# Side-chain substitutions in a nanobody against a CENP-V/GFA protein

The target is a CENP-V/GFA domain-containing protein from Burkholderiales.

Target sequence: MMKVQGACHCGRISYEAEVDPEKVGLCNCTDCQVLSGTAYRVSVTVPAAGFRLLSGKPRGYVKTADSGVLRRQSFCENCGTPVWASADSDTPPSYTLRIGPLAQRALLAPRRRIWCRSALAWSENLSGLPAADAEPAPSA

Starting nanobody, numbered sequentially along the chain: EVQLVESGGGLVQAGESLRLSCAASGSIRVIIRMGWYRQPPGKQREGVAAINIWGSTKYAESVKGRFAISKANAKNTVYLQMNSLRPEDTAVYYCKVRIGVDFYWGQGTQVTVSS

Structure prediction before any mutation:
């Protein structure tokens, strides 16, 4: 188990958790693409006993998961940062944390991926793209 | 309760370097941002440098390229490396830390740069 610390971009929401790095997953489903605003969503689920909200209160967007279960997508209403999903309850049994807001995100590479039939083909190999270490010069 | 202890200030000549440290202690959970502010003689307190929980840094234009902020997460400590010091860098330097929605200030450390 690995201790992690997270916050939304504006810092109003902050939290800590204990995660198993071997349980980090990547989802390619269309909902994950839309809700994350990128090609896929990377998350790790932790039991409620291993999660503590330290400041702020996220806003919830409730959607029906593919399983038919209602899922609360929590995000910061001030800065928009998605932070986790859970059961639509004030006392959910677990939290599915997005890895982006975690300070330790560089250590949380996905170990498996799902919904590959809807994956965006271009996202699976980016090595052919022109690349710069930082923001490129305007005339380059 | 959270306490901030700054150190590393002093008197130096223009062109020299100093390294400031600020150690946070007490009931510390998640530090959102750590930074340095300064108050020059007879002027208002101004921001100098900051580093957030994800490692991103920001600097005042007047110190870019000369000052470098860094942190040691295991020690809850932020550092300010100040190179190529100028007389206008003379100020009381304050550490500021955000934990949750609350802000904490250090007592300040004097930096004096003589020409």
């Amino acid at each position: 188990m690995m201790k992690v610390q997270g916050a939304c971009h504006c810092g109003r929401i902050s939290y800590e958790a204990e995660v198993d790095p071997e349980k980090v997953g990547l989802c390619n489903c269309t909902d994950c693409q839309v809700l994350s605003g990128t090609a896929y969503r990377v998350s790790v689920t932790v039991p409620a006993a291993g999660f503590r909200l330290l400041s702020g209160k996220p806003r919830g967007y409730v959607k029906t998961a593919d399983s038919g279960v209602l899922r609360r997508q929590s995000f910061c209403e001030n800065c928009g940062t998605p932070v986790w999903a859970s059961a639509d309850s004030d006392t959910p049994p677990s939290y599915t944390l997005r890895i982006g807001p975690l300070a330790q995100r560089a250590l949380l590479a996905p170990r498996r991926r799902i919904w590959c039939r809807s994956a965006l083909a271009w996202s699976e190999n980016l090595s052919g793209l022109p690349a710069a270490d930082a923001e490129p010069a305007p005339s380059a | 309760e959270v306490q901030l202890v700054e150190s590393g200030g002093g008197l130096v000549q223009a062109g020299e370097s100093l390294r400031l440290s600020c150690a946070a202690s007490g009931s510390i959970r998640v530090i959102i941002r750590m930074g340095w502010y300064r108050q020059p003689p007879g002027k208002q307190r101004e921001g100098v440098a900051a580093i957030n929980i994800w490692g991103s840094t920001k600097y005042a234009e007047s110190v870019k390229g000369r000052f470098a902020i860094s942190k040691a997460n295991a020690k809850n400590t932020v550092y300010l490396q100040m190179n190529s010091l100028r007389p206008e860098d003379t100020a009381v330097y304050y550490c500021k830390v955000r934990i949750g929605v609350d802000f904490y200030w250090g007592q300040g450390t004097q930096v004096t740069v003589s020409s």

All structures and binding effects described here are predicted by computation, not measured in a laboratory.

## Design 1: V30→T and G100→A

The nanobody's V30, in CDR1, packs against the target's strand residues Q5, S14 and L54, while G100, in CDR3, grazes target G11 and S55. With both replaced, computed binding goes down, and the starting design remains the parent. No reliable binding pose emerges. Threonine's hydroxyl may be unwelcome where valine offers a methyl group, or alanine may restrict CDR3.

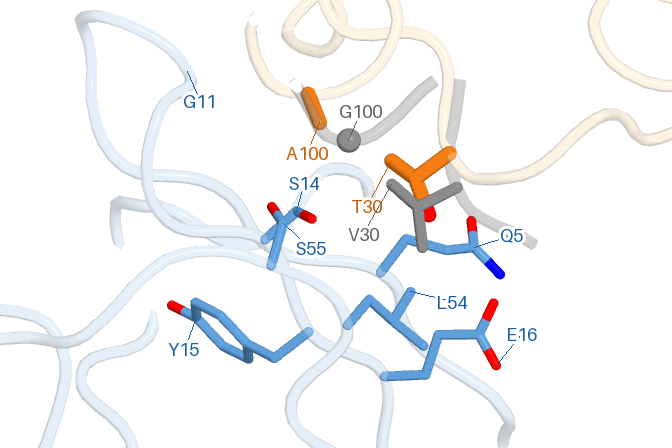
V30→T and G100→A near target Q5, G11, S14, L54 and S55, with old side chains gray, new ones orange and target residues blue. The close-ups each come from a single predicted structure, whose polar contacts are dashed; some don't hold up in repeat predictions, and the text doesn't count them.

## Design 2: I32→S and W54→F

In CDR1, I32 rests on target G11. In CDR2, W54 lies against target A7, C8, H9, P101 and R105 and hydrogen-bonds to the P101 backbone. The variant is expected to be a much weaker binder and is dropped. Its placement is uncertain. Both substitutions remove nonpolar surface, and phenylalanine lacks tryptophan's ring NH, so either could be responsible.

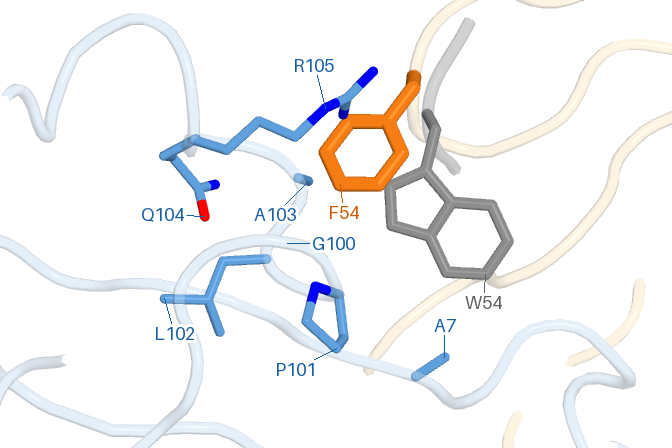
W54→F, laid onto the parent's pose, near target A7, P101 and R105.

## Design 3: I53→R and G100→V

The nanobody's I53, in CDR2, packs against target Q5 and A103, and G100 just reaches target G11 and S55. Computed binding falls sharply, so the parent stays. With no dependable pose, the cause is speculative: arginine brings charge to a packing site, and branched valine may crowd CDR3.

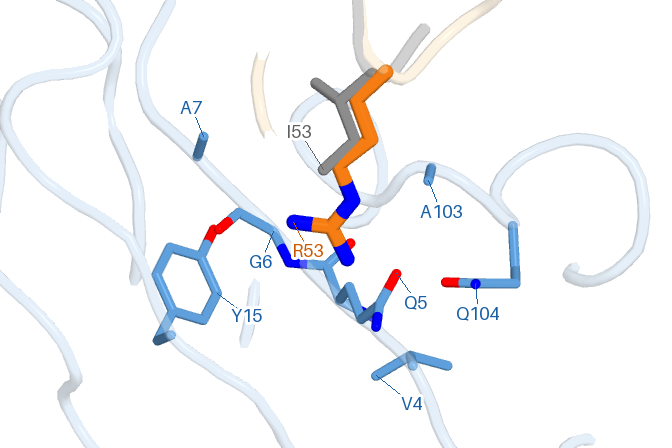
I53→R, laid onto the parent's pose, near target Q5 and A103.

## Design 4: R98→Q

R98, in CDR3, hydrogen-bonds to the backbone of target C10 and lies against G11. With glutamine here, computed binding goes up, and this design becomes the parent.

Q98 keeps the hydrogen bond but gives up the packing. Elsewhere, the nanobody's R33 gains a hydrogen bond to the target's H9 backbone, and I53 loses contact with target Q5. A shorter, neutral donor probably serves this loop without bringing positive charge near target R12, and may let R33 settle into place.

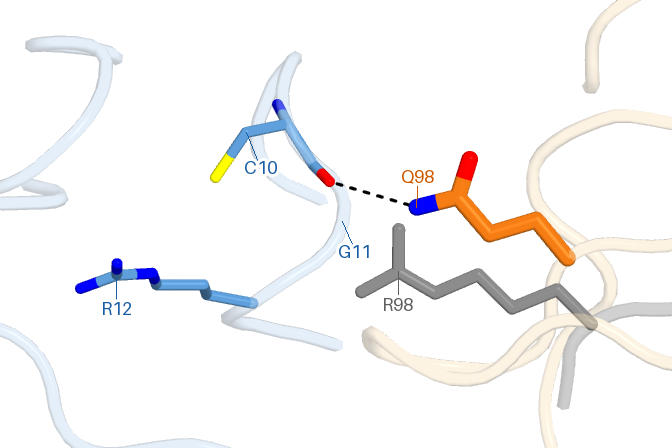
R98→Q beside target C10, G11 and R12.

## Design 5: I53→V and W54→F

I53 now packs only on target A103. W54 retains its contacts, and its backbone also hydrogen-bonds to target R105. Shrinking both residues gives what is expected to be a far weaker binder, and neither change is kept. The model finds no convincing pose, perhaps because CDR2 no longer fills the surface around target P101 and A103.

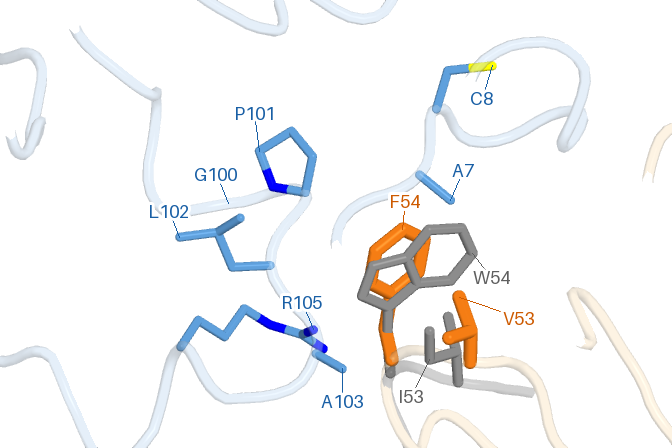
I53→V and W54→F near target A7, P101, A103 and R105.

## Design 6: R33→Y and W54→N

R33, in CDR1, bonds to the target's H9 backbone, and W54 packs against that same histidine and its neighbors. Computed binding goes down steeply, leaving the parent unchanged. The binding mode is unresolved. Asparagine can donate a hydrogen bond but cannot cover the area of an indole ring, and rigid tyrosine may be unable to mimic arginine.

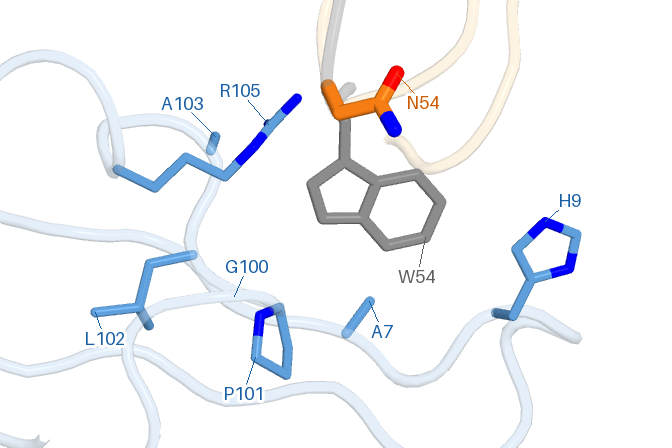
W54→N, laid onto the parent's pose, near target A7, H9, P101 and R105.

## Design 7: R33→E and D102→T

This pair replaces R33, with its bond to target H9, and CDR3's D102, which has no stable target contact. A weaker binder is expected, and the pair is set aside. Neither new residue touches the target consistently. Glutamate cannot donate a hydrogen bond to a backbone carbonyl, making position 33 the likelier cause, although D102→T is not tested separately.

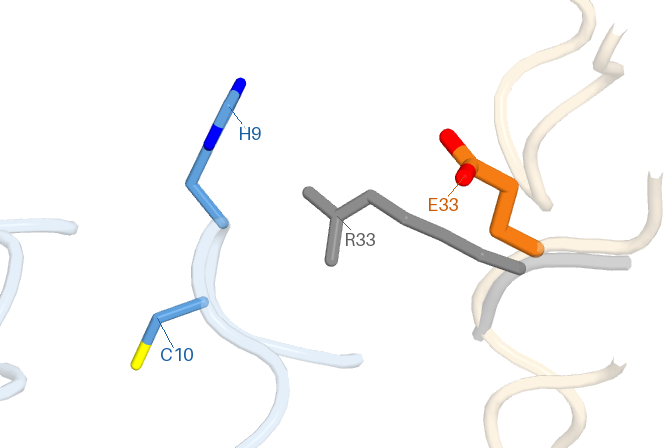
R33→E near target H9 and C10.

## Design 8: G55→D

The nanobody's G55 follows W54 in CDR2 and makes no lasting contact with the target. Computed binding is essentially unchanged, and the parent keeps its glycine. Aspartate finds no partner either, which suggests that its charge simply stays in solvent.

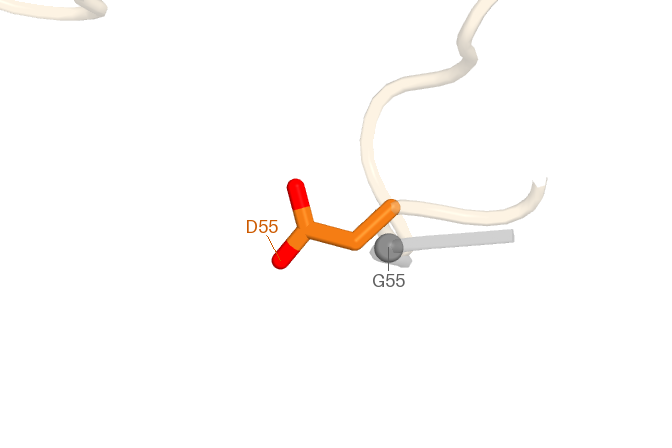
G55→D, with no target residue close enough to be drawn.

## Design 9: R33→Y and W54→I

The residues replaced are again R33, bonded to target H9, and W54, which spans target A7 to H9, P101 and R105. This variant is expected to be a much weaker binder and is not kept. It has no trustworthy pose. Isoleucine is hydrophobic but lacks a flat face and a side-chain donor, and tyrosine at 33 may add to the loss.

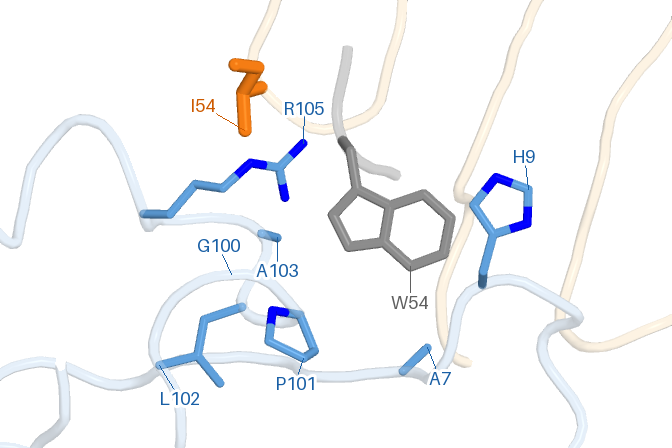
W54→I near target A7, H9, P101 and R105.

## Design 10: V30→L and I53→L

In the parent, V30 packs against target Q5 and S14, and I53 against target A103. The double leucine variant is expected to be a stronger binder and becomes the new parent.

Both leucines touch the same partners as their predecessors, so the contacts do not explain the gain. Leucine branches farther from the backbone and may fit more closely at one site or both.

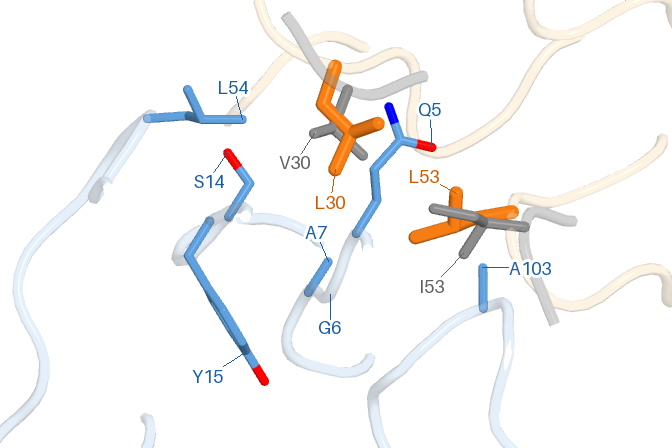
V30→L and I53→L near target Q5, S14 and A103.

## Design 11: L30→Y and G100→F

L30 sits against target Q5 and S14, while the nanobody's G100 brushes target C10, G11 and S55. With aromatic rings at both positions, computed binding drops heavily, and the parent stands. The nanobody cannot be placed with confidence, possibly because one or both rings are too bulky.

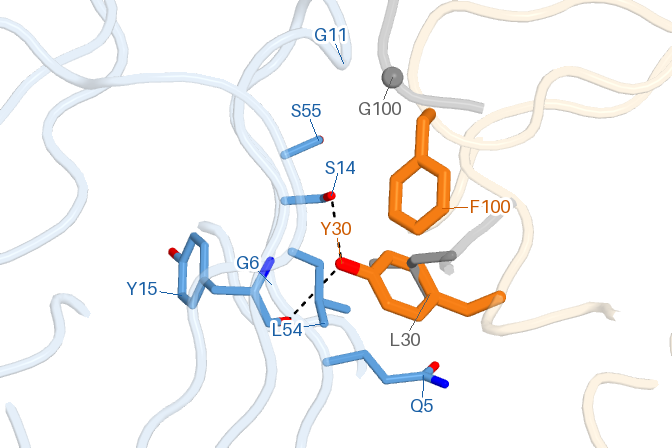
L30→Y and G100→F near target Q5, G11, S14 and S55.

## Design 12: I32→L and L53→V

I32 packs on target G11, and L53 on target A103. Expected to be a far weaker binder, the variant is discarded. L32 still meets G11, but V53 only skims A103, and the nanobody's L30 loses target S14. Valine appears too short for its site, though the change at 32 may contribute.

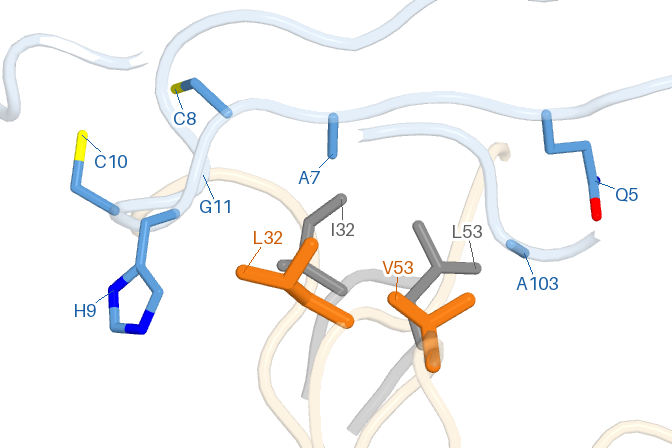
I32→L and L53→V near target G11 and A103.

## Design 13: G100→S and V101→E

In CDR3, G100 makes only glancing contact with target C10, G11 and S55, and V101 packs against target R12. Computed binding goes up, and both substitutions pass into the new parent.

S100 hydrogen-bonds to target S55. E101 preserves the packing on R12 and adds a salt bridge to it, while W54 regains packing on target P101. Each new side chain meets a complementary polar partner, which plausibly explains the gain, but their shares cannot be separated.

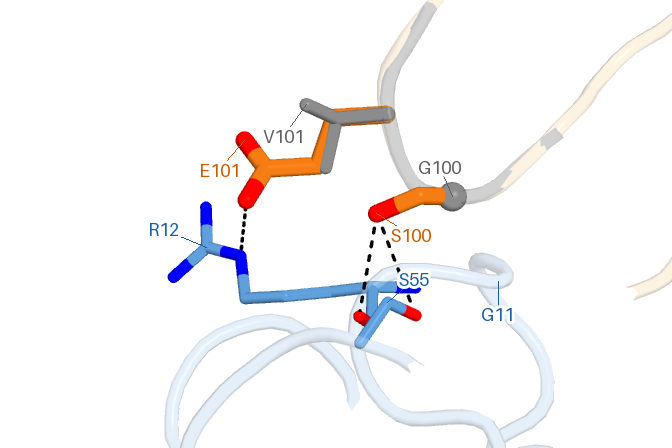
G100→S and V101→E beside target G11, R12 and S55.

## Design 14: L53→I and S100→R

In this parent, L53 packs on target G6 and A103, and S100 bonds to target S55. Computed binding goes down by a wide margin, so both are retained. I53 misses G6, and R100 lies against S55 without a hydrogen bond. A new bond from the nanobody's R33 to target H9 evidently does not compensate. Arginine may also be repelled by nearby target R12.

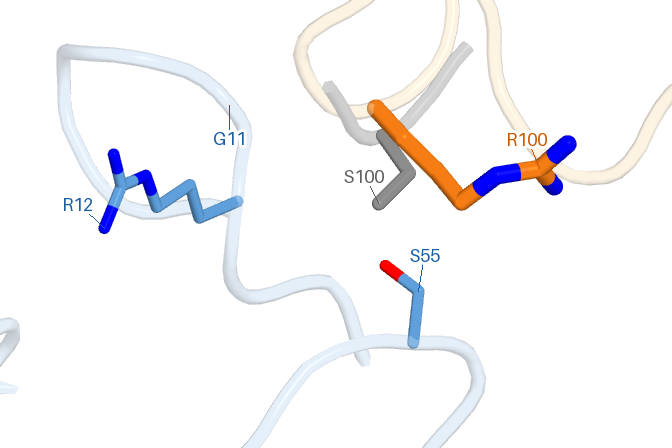
S100→R near target G11, R12 and S55.

## Design 15: I32→L

Here the only change is to I32, which rests on target G11. The result is expected to be a weaker binder, and isoleucine stays. Leucine still packs on G11, but the nanobody's S100 loses its bond to target S55. Because glycine has no side chain, the fit is against the target's backbone, where altered branching may shift the nanobody enough to disturb CDR3.

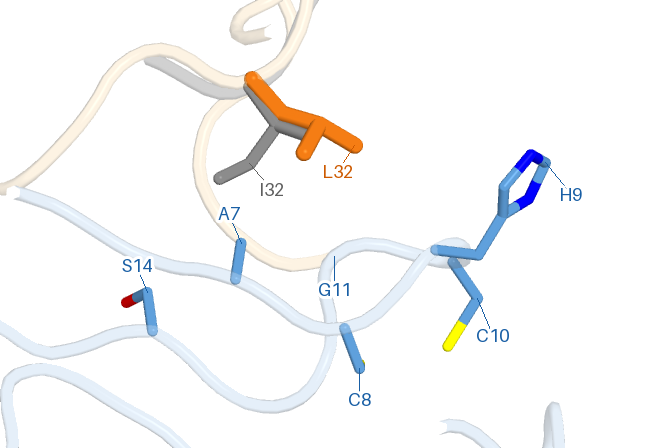
I32→L near target C8 to G11.

## Design 16: R29→G and L30→G

In CDR1, R29 packs on target L54 and hydrogen-bonds to its backbone, while L30 packs on target Q5. Computed binding declines greatly, and the glycines are not adopted. They make only faint contact with target L54 and S14, and R33 loses its bond to the target's H9 backbone. Removing both side chains probably sacrifices packing and loosens the loop.

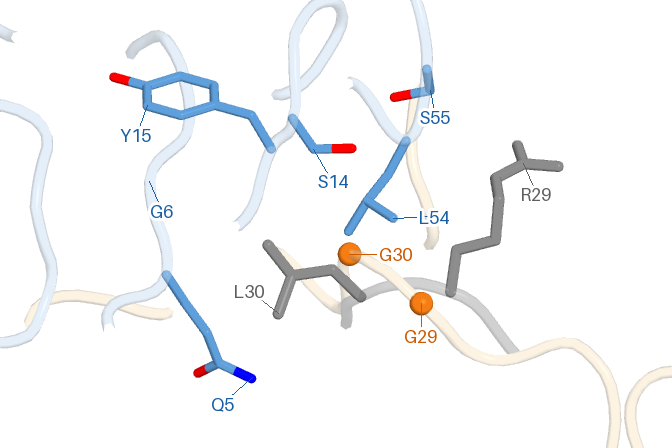
R29→G and L30→G near target Q5, S14 and L54.

## Design 17: L30→N and E101→Q

L30 lies against target Q5, and E101 forms the salt bridge with target R12. With amides at both positions, a much weaker binder is expected, so the parent holds. N30 trades Q5 for packing on target L54 and a hydrogen bond to the G6 backbone. Q101 still touches R12 but cannot form a salt bridge. The new bond apparently fails to repay the lost charge pairing and leucine packing.

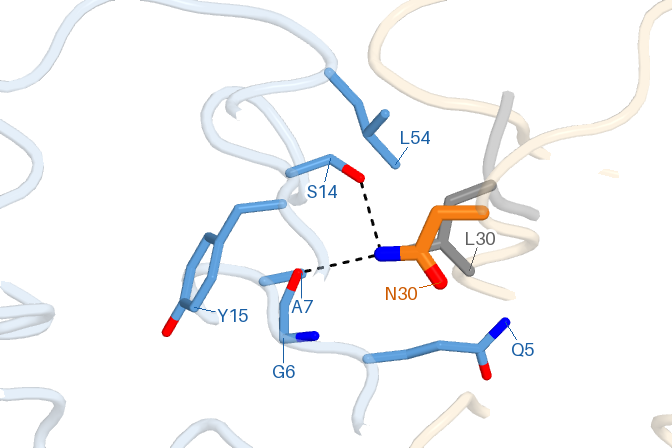
L30→N near target Q5, G6 and L54.

## Design 18: W54→F and E101→Q

W54 covers target A7, C8, H9, P101 and R105 and bonds to the P101 backbone, while E101 pairs with target R12. Computed binding falls far below that of the parent, which is kept.

F54 packs on target A7, P101, L102 and R105, and its backbone bonds to R105, but it loses C8, H9 and the bond to P101. Q101 again lacks the salt bridge, and the nanobody's R29 stops packing on target L54. Both substitutions remove specific interactions, so both probably contribute.

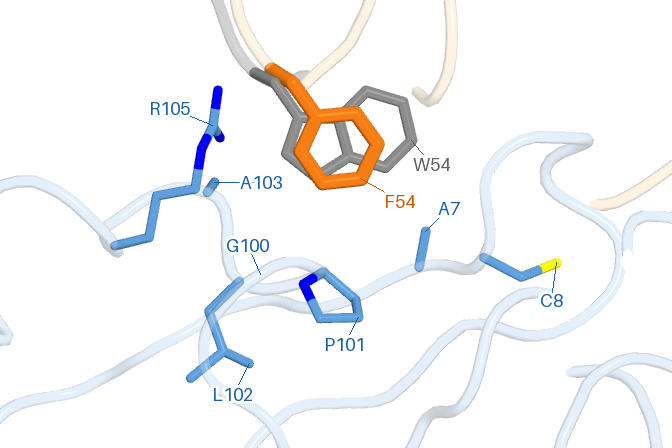
W54→F near target A7, C8, P101, L102 and R105.

## The resulting nanobody

The best design overall is design 13, which carries V30→L, I53→L, R98→Q, G100→S and V101→E. It is expected to be a much stronger binder than the starting nanobody, although its modelled interface is only moderately certain.

Final sequence: EVQLVESGGGLVQAGESLRLSCAASGSIRLIIRMGWYRQPPGKQREGVAAINLWGSTKYAESVKGRFAISKANAKNTVYLQMNSLRPEDTAVYYCKVQISEDFYWGQGTQVTVSS

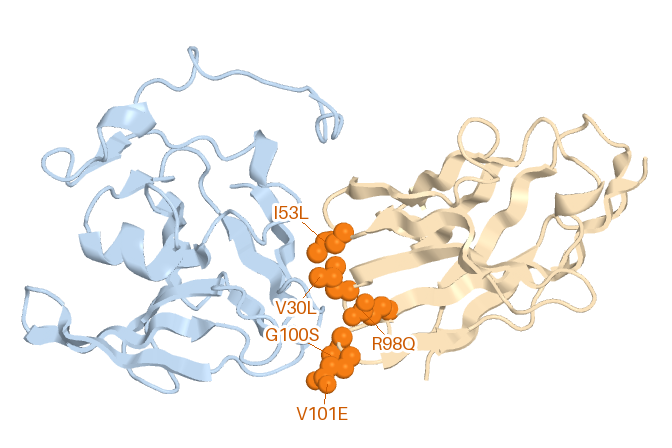
The whole final complex, with the target pale blue, the nanobody pale orange and the side chains that differ from the start as orange spheres.

## What the target asks of a binder

In CDR2, the predictions favor tryptophan at 54, whose broad ring reaches target A7 to H9, P101 and R105 and can donate a hydrogen bond to the P101 backbone. Every design replacing it fares much worse, though each carries another change. Leucine is favored at 53, against target G6 and A103.

In CDR1, they favor leucine at 30 against target Q5, and isoleucine over leucine at 32 against G11. Arginines at 29 and 33 bond to the target backbone at L54 and H9.

In CDR3, they favor polar partners: neutral glutamine at 98 for the target's C10 backbone, a small serine at 100 for S55, and glutamate at 101 for R12.

The predictions discourage shrinking 53 or 54, placing polar residues or glycine at 30, reversing the charge at 33, adding bulk at 100 and neutralizing 101. These warnings rest on paired substitutions, so they are less firmly assigned than the preferences at 32 and 98.